A methionine on a helix of the target, an SCP2 domain-containing protein from Mycobacteriales, lay at the heart of the site where a 121-residue nanobody was modelled. Every structure here was predicted, and every effect on binding was a computational judgement of the interface, with nothing measured.

Target sequence: MTTSPTADDLYKYIGMAFEQAKSDPKLVQKLSSVPGVIKVIATEPDGCMIIDHPGVTAVPGSPDGEADATLRMTGDFANRFWQGDLNLTMAVTRGDIVLEGKMALIAKAIPAQMKLFPIYIELLKSDGRTDLLVK

Starting nanobody: DVQLVESGGGLVQPGGSLRLSCAASGFTVSDFVMGWFRQAPGKEREFIGAIDWKSGKTYYEVSEKGRFTISRDNSKNTLYLQMNSLRPEDTAVYYCAATSLTEENGLTMYWGQGTLVTVSS

Co-folded model of the target and the binder:
């Protein structure tokens, strides 16, 4: 049975995935090549994460904060996205994931973030968070 | 490059039917999603439904309640929206959209210019 994540769950595991990526120079290069900052606004529960691609960090932030682009989705969709358990093109088309701001930045950021999906999954497994695993 | 051209809009009486077409060109792969949206005067653009081009699986906004049907013709690279039992509140500009994800270009969404549907006596 999969439960919905808390905002703190998302902050922890997405943040840890970015931190762990720092030990892999290929991941650092891919992530830091995205020239901007992306704000992820979650709902149900409410939360906001600031992804600084050049700095290779993801930390909690304010929904009113500045960013070059914004992704909006529910917490459940965020958890599924970070495990690669979405038909992403359909989710964007349907508006389940809303993209705002500099589209060229978002287009480059998404493939870079996808390189972190295996790390996110392994972090959930290593913490015994079978309640958040979607497979 | 990808281009989407809608057609088939026009004036139709309440209770009538209309079929919209969206001709797509410039796609080099078959792995994309196409969908229909509409925007009534003074309202935000709303999702109607979409089709996964490769599998043919369709998804609809629940509020449409089965009056609209999305289909495609792979040989013509054309998306269709069949609209039945039309009501005045269906009056809107109808847009075709396509979404693709590739390693080279990332996530990209394309829009047509729209076609006007007016439902009036």
């Amino acid at each position: 049975m999969t439960t919905s994540p808390t905002a703190d769950d998302l902050y922890k595991y997405i943040g840890m995935a970015f931190e762990q990526a720092k030990s892999d120079p290929k991941l650092v290069q891919k992530l830091s090549s995205v020239p901007g900052v992306i704000k992820v606004i979650a709902t149900e529960p409410d939360g906001c994460m600031i992804i600084d691609h050049p700095g290779v960090t993801a930390v909690p932030g304010s929904p009113d904060g500045e960013a070059d682009a914004t992704l909006r989705m529910t917490g459940d969709f965020a958890n599924r996205f970070w495990q690669g358990d979405l038909n992403l093109t359909m989710a964007v088309t349907r508006g389940d994931i809303v993209l705002e701001g500099k589209m060229a930045l978002i287009a480059k950021a998404i493939p870079a973030q996808m390189k972190l999906f295996p790390i996110y999954i392994e972090l959930l497994k290593s913490d015994g968070r079978t309640d958040l695993l979607v497979k | 490059d990808v281009q989407l051209v809608e057609s088939g809009g026009g004036l139709v009486q309440p209770g009538g039917s209309l079929r919209l077409s969206c001709a797509a060109s410039g796609f080099t792969v078959s792995d994309f999603v196409m969908g229909w949206f509409r925007q009534a005067p003074g309202k935000e653009r709303e999702f109607i439904g979409a089709i996964d081009w490769k599998s043919g699986k369709t998804y609809y906004e629940v509020s449409e309640k089965g009056r609209f049907t999305i289909s495609r013709d792979n040989s013509k690279n054309t998306l269709y929206l069949q609209m039945n039992s039309l009501r005045p509140e269906d009056t809107a500009v109808y847009y075709c959209a396509a979404t693709s994800l590739t390693e080279e270009n990332g996530l990209t969404m394309y829009w047509g210019q729209g076609t006007l549907v007016t439902v009036s006596s």

With residues numbered sequentially along each chain, rather than by an antibody scheme, that methionine was Met90. The binder surrounded it with Val33 of CDR1 and Ala50 and Tyr59 of CDR2. Further along the helix, framework residues Phe37 and Phe47 met target Thr93, and Phe47 also reached target Arg94. In CDR3, Thr99 hydrogen-bonded to target Thr93, and Leu107 rested on target Val92. Each candidate below edited the binder and was compared with the baseline, the best design up to that point.

Against the starting baseline, Asp52→Pro, Leu101→Val, Glu103→Tyr and Leu107→Val together likely lost on binding, by a wide margin. Besides the Leu107 contact, binder Asp52 had grazed target Asn87 and Met90, and Leu101 had grazed target Leu88, Thr89 and Met114. Binder Glu103 had no stable partner. The candidate could not be placed reliably on the target, and no single edit could be blamed.

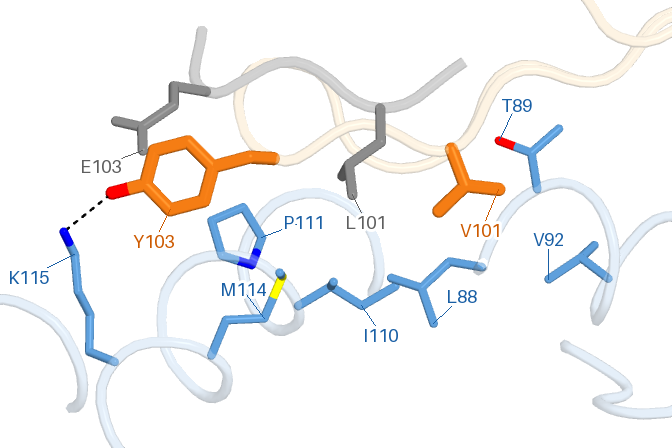
Binder edits Leu101→Val and Glu103→Tyr near target Leu88, Thr89 and Met114, with old side chains in gray, new ones in orange and target residues in blue. These views use one predicted model apiece and draw its polar contacts as dashes; the description keeps to bonds found in a majority of the models.

With Met109→Arg, predicted binding was roughly preserved. The methionine had only brushed target Val92 and Thr93, whereas arginine donated a hydrogen bond to the Thr93 backbone. Binder Leu101 gained packing on target Leu88, but Leu107 lost its packing on target Val92. These changes may have cancelled out, and the baseline stayed.

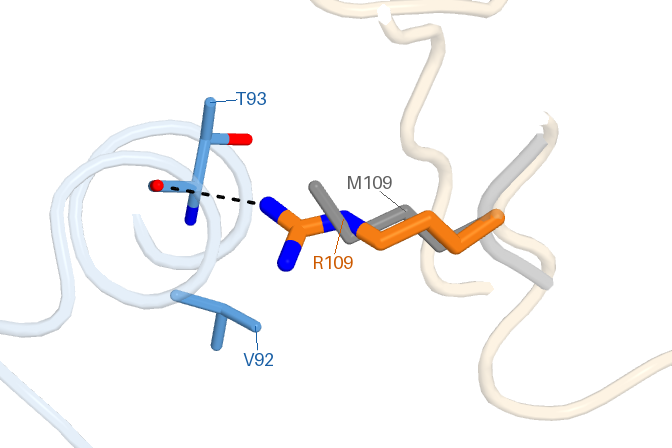
Met109→Arg beside target Val92 and Thr93, with the old binder laid onto the new pose.

The computed effect of Asn105→Tyr on binding was positive. The asparagine had skimmed target Ala107, and the tyrosine made no lasting contact. Elsewhere, binder Glu103 formed a salt bridge with target Lys108, so the benefit may have come indirectly, through the way CDR3 sat. This candidate became the baseline.

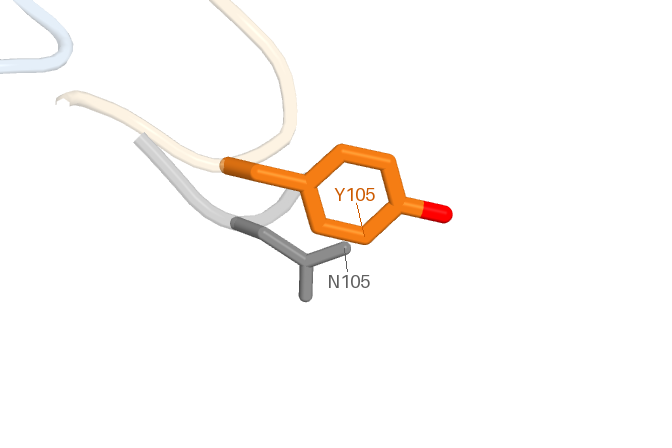
Asn105→Tyr, with the old binder laid onto the new pose and no target residue close enough to draw.

The Ser100→Ala candidate was predicted to bind less strongly than the baseline. Both side chains made only glancing contact with target Thr89, but the salt bridge from binder Glu103 to target Lys108 disappeared. The serine hydroxyl may have helped to position this version of the loop, and serine stayed.

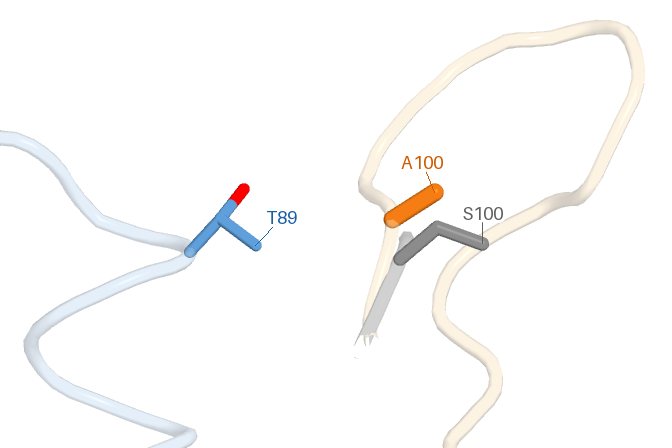
Ser100→Ala beside target Thr89.

Against the baseline, Val33→Thr likely lost heavily on binding. The valine had nestled against target Thr89, Met90 and Thr93, and with threonine no dependable complex emerged. The two side chains have almost the same shape, which suggested that this spot tolerated a hydroxyl poorly in place of a methyl group.

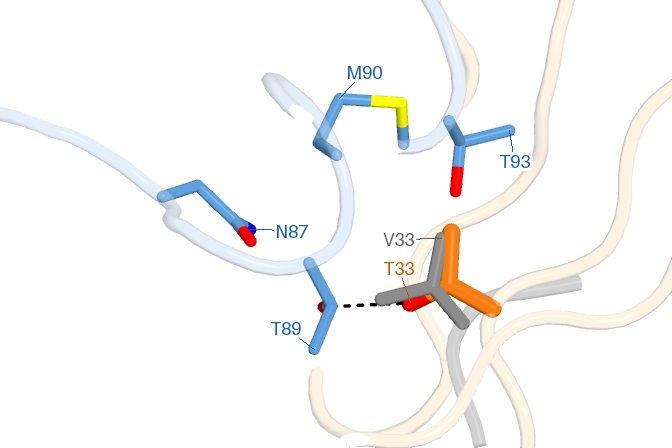
Val33→Thr among target Asn87, Thr89, Met90 and Thr93.

With Leu101→Asn, modelled binding was greatly diminished. In this baseline, the leucine lay against target Leu99, Met103 and Ala107, a wholly nonpolar patch. The candidate had no convincing binding position, plausibly because an amide would have to shed water there with few hydrogen bonds in return.

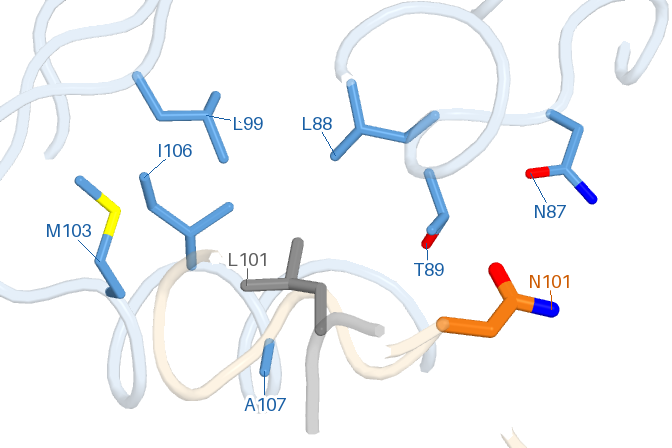
Leu101→Asn laid onto the baseline pose, near target Leu99, Met103 and Ala107.

The combined effect of Trp53→Ser, Thr99→Val, Ser100→Ala and Met109→Arg on predicted binding was positive. Binder Thr99 had packed against target Thr89 and hydrogen-bonded to Thr93, while the valine simply packed against Thr93. Binder position 53 had no regular contact before or after, Ala100 still grazed target Thr89, and the light touch at position 109 moved from target Thr93 to Val92. The salt bridge to target Lys108 was lost.

These contacts did not explain the gain, and no edit could be credited alone. Ser100→Ala had hurt by itself and Met109→Arg had been neutral, so the result of a single edit was a poor guide to the combination. All four were carried into the new baseline.

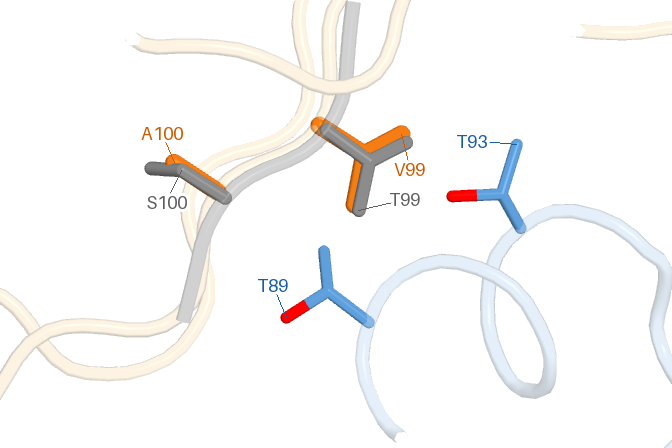
Thr99→Val and Ser100→Ala beside target Thr89 and Thr93.

In the model, the Gly106→Met candidate seemed to bind far less strongly than the baseline. Glycine had sat at the edge of target Met103 and Ala104, and methionine found no steady partner. Binder Tyr105 settled onto target Leu88, Ala107 and Ile110, while binder Leu101 lost its whole nonpolar patch. The loop appeared to have rearranged, perhaps because it needed the backbone freedom of glycine.

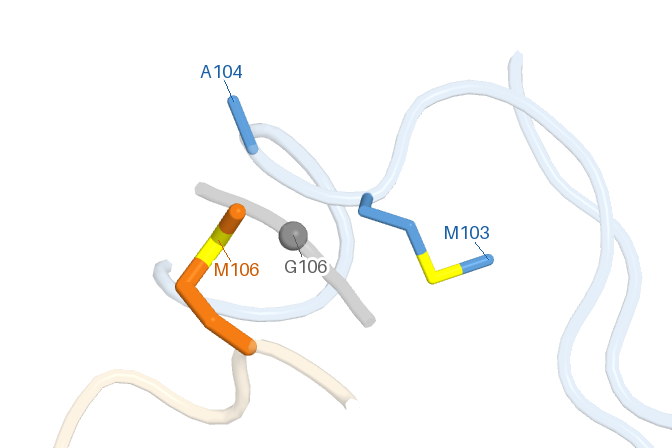
Gly106→Met near target Met103 and Ala104.

Against the baseline, the set of Ala50→Ser, Asp52→Arg, Thr102→Ser and Glu103→Arg likely lost badly on binding. Binder Ala50 had leaned on target Met90 and Glu103 on target Ala107 and Lys108, while the other two made only marginal contacts. No trustworthy complex was predicted afterwards. A positive charge beside target Lys108 or a hydroxyl against Met90 could have contributed, but neither was tested alone.

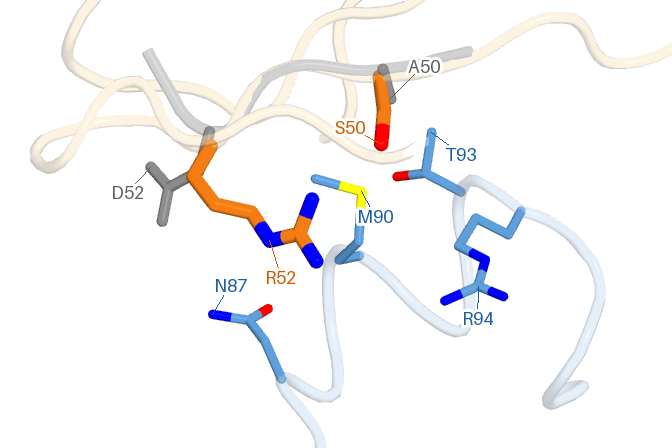
Asp52→Arg and Ala50→Ser laid onto the baseline pose, near target Asn87, Met90, Thr93 and Arg94.

With Leu101→Ile, expected binding was diminished. Isoleucine kept the contact with target Ala107 but exchanged Leu99 and Met103 for Leu88 and Thr89. It matches leucine in size and is also hydrophobic, so branching closer to the backbone probably gave a poorer fit.

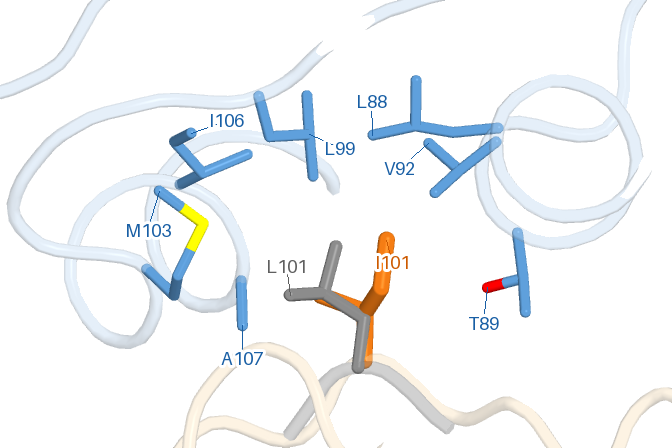
Leu101→Ile among target Leu88, Thr89, Leu99, Met103 and Ala107.

The predicted effect of Gly106→Pro on binding was strongly negative. Proline pressed against target Ala104, which glycine had only skimmed. However, binder Leu101 came away from target Met103 and Ala107, and binder Glu103 also left Ala107. As with methionine, replacing the glycine seemed to cost its neighbours their packing.

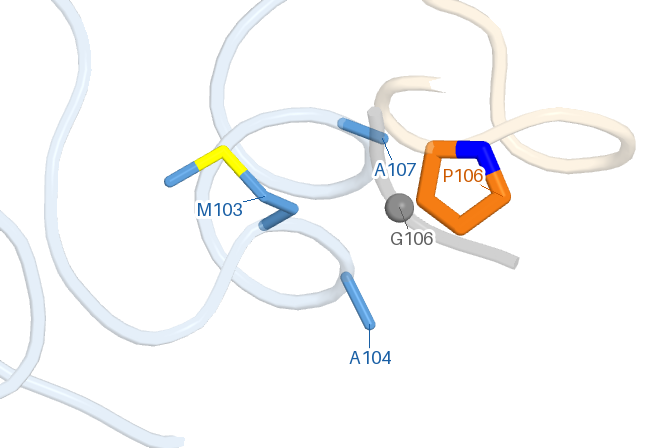
Gly106→Pro near target Met103, Ala104 and Ala107.

The candidate carrying Ala50→Glu, Thr102→Asp, Gly106→Leu and Leu107→Trp was computed to bind much less strongly than the baseline. Binder Leu107 had fitted against target Val92 and Met103, and the edited nanobody could not be placed with confidence. The bulky tryptophan, a charge beside target Met90 and the missing glycine were all plausible causes that could not be separated.

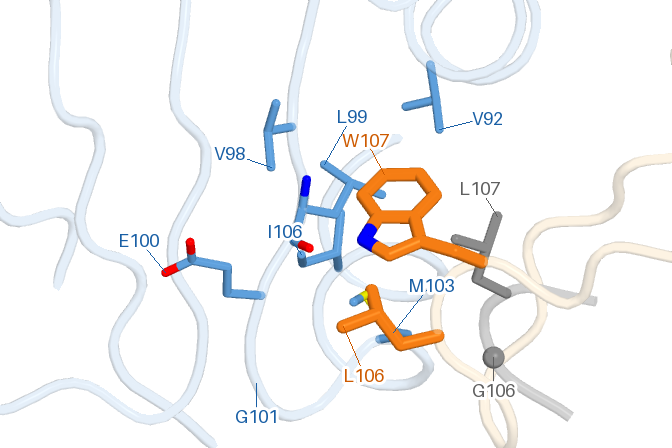
Leu107→Trp and Gly106→Leu laid onto the baseline pose, near target Val92, Leu99 and Met103.

Against the baseline, Ala50→Met likely lost on binding by a large margin. The alanine methyl group had sat directly against target Met90, and no credible complex formed with methionine. Since both are nonpolar, lack of room was the more probable cause.

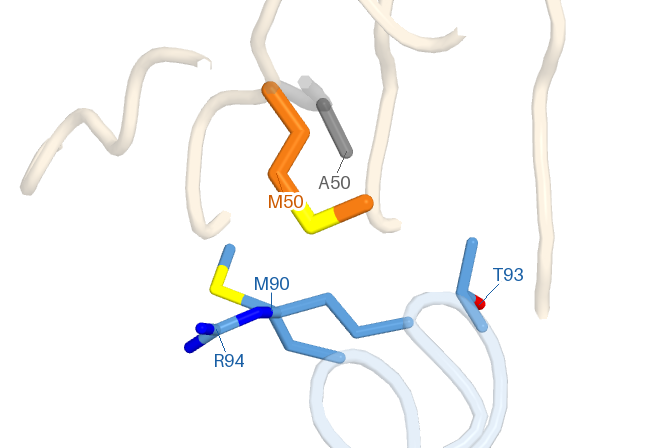
Ala50→Met beside target Met90, Thr93 and Arg94.

With Leu101→Ala, predicted binding was sharply diminished, and the nanobody had no reliable placement. Alanine was presumably too short to span target Leu99, Met103 and Ala107 as leucine had. Taken with asparagine and isoleucine, this suggested that the position depended on reach and shape as well as hydrophobicity.

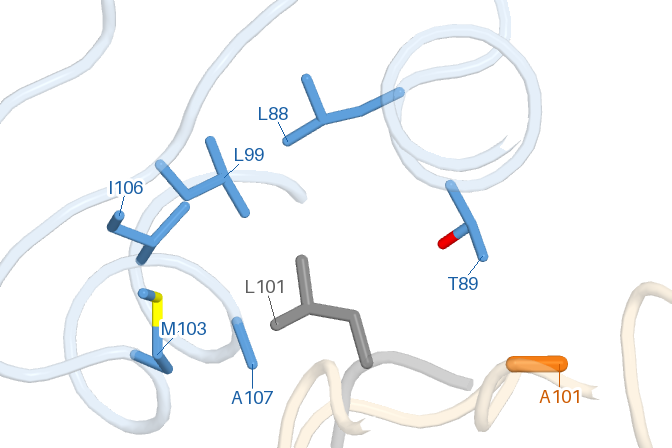
Leu101→Ala laid onto the baseline pose, near target Leu99, Met103 and Ala107.

The modelled effect of Thr108→Leu on binding was positive. Neither residue made consistent contact with the target, so the contacts left the gain unexplained, although an influence on the shape of CDR3 was possible. The edit was kept.

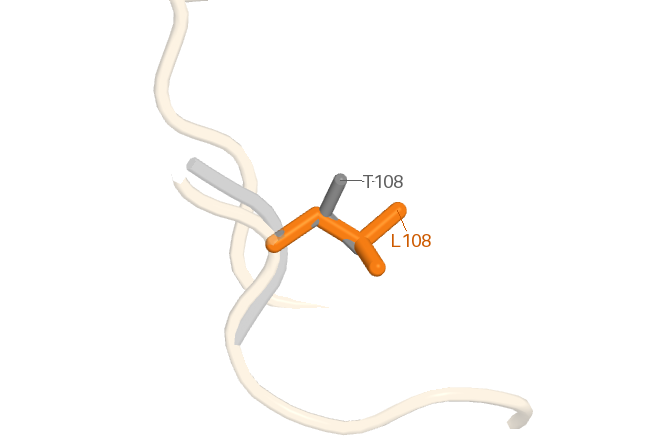
Thr108→Leu, with no target residue close enough to draw.

That candidate was the best overall, carrying Trp53→Ser, Thr99→Val, Ser100→Ala, Asn105→Tyr, Thr108→Leu and Met109→Arg. Its predicted binding was far better than that of the starting nanobody, and its interface was modelled with confidence.

Final nanobody: DVQLVESGGGLVQPGGSLRLSCAASGFTVSDFVMGWFRQAPGKEREFIGAIDSKSGKTYYEVSEKGRFTISRDNSKNTLYLQMNSLRPEDTAVYYCAAVALTEEYGLLRYWGQGTLVTVSS

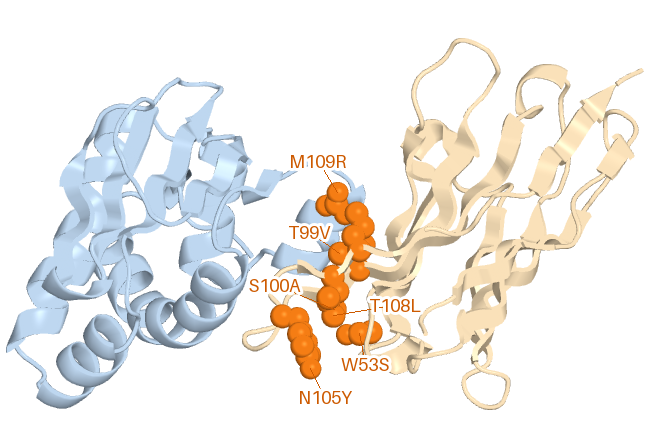
The whole final complex, with the target in pale blue, the binder in pale orange and side chains that differ from the start as orange spheres.

The predictions favored a binder that covered two neighbouring surfaces of this target. Around target Met90 and Thr93, they favored compact nonpolar side chains, with valine at binder position 33 and alanine at 50, accompanied by Tyr59 and Val99. At the margins, binder Phe47 lay against target Arg94, and binder Asp52 hydrogen-bonded to target Asn87. On the patch formed by target Leu99, Met103 and Ala107, they favored leucine at binder position 101, with glycine at 106 apparently allowing it to seat. Binder Leu107 bridged target Val92 and Met103, and binder Glu103 packed against target Ala107 and Lys108, where a salt bridge was dispensable.

The predictions disfavored polar side chains at binder positions 33 and 101, a shorter or differently branched one at 101, bulk at 50 and replacement of Gly106. Apart from Thr99→Val, the retained edits all fell at positions with little or no target contact, so the favored route was to preserve the close nonpolar contacts and vary the loop residues around them.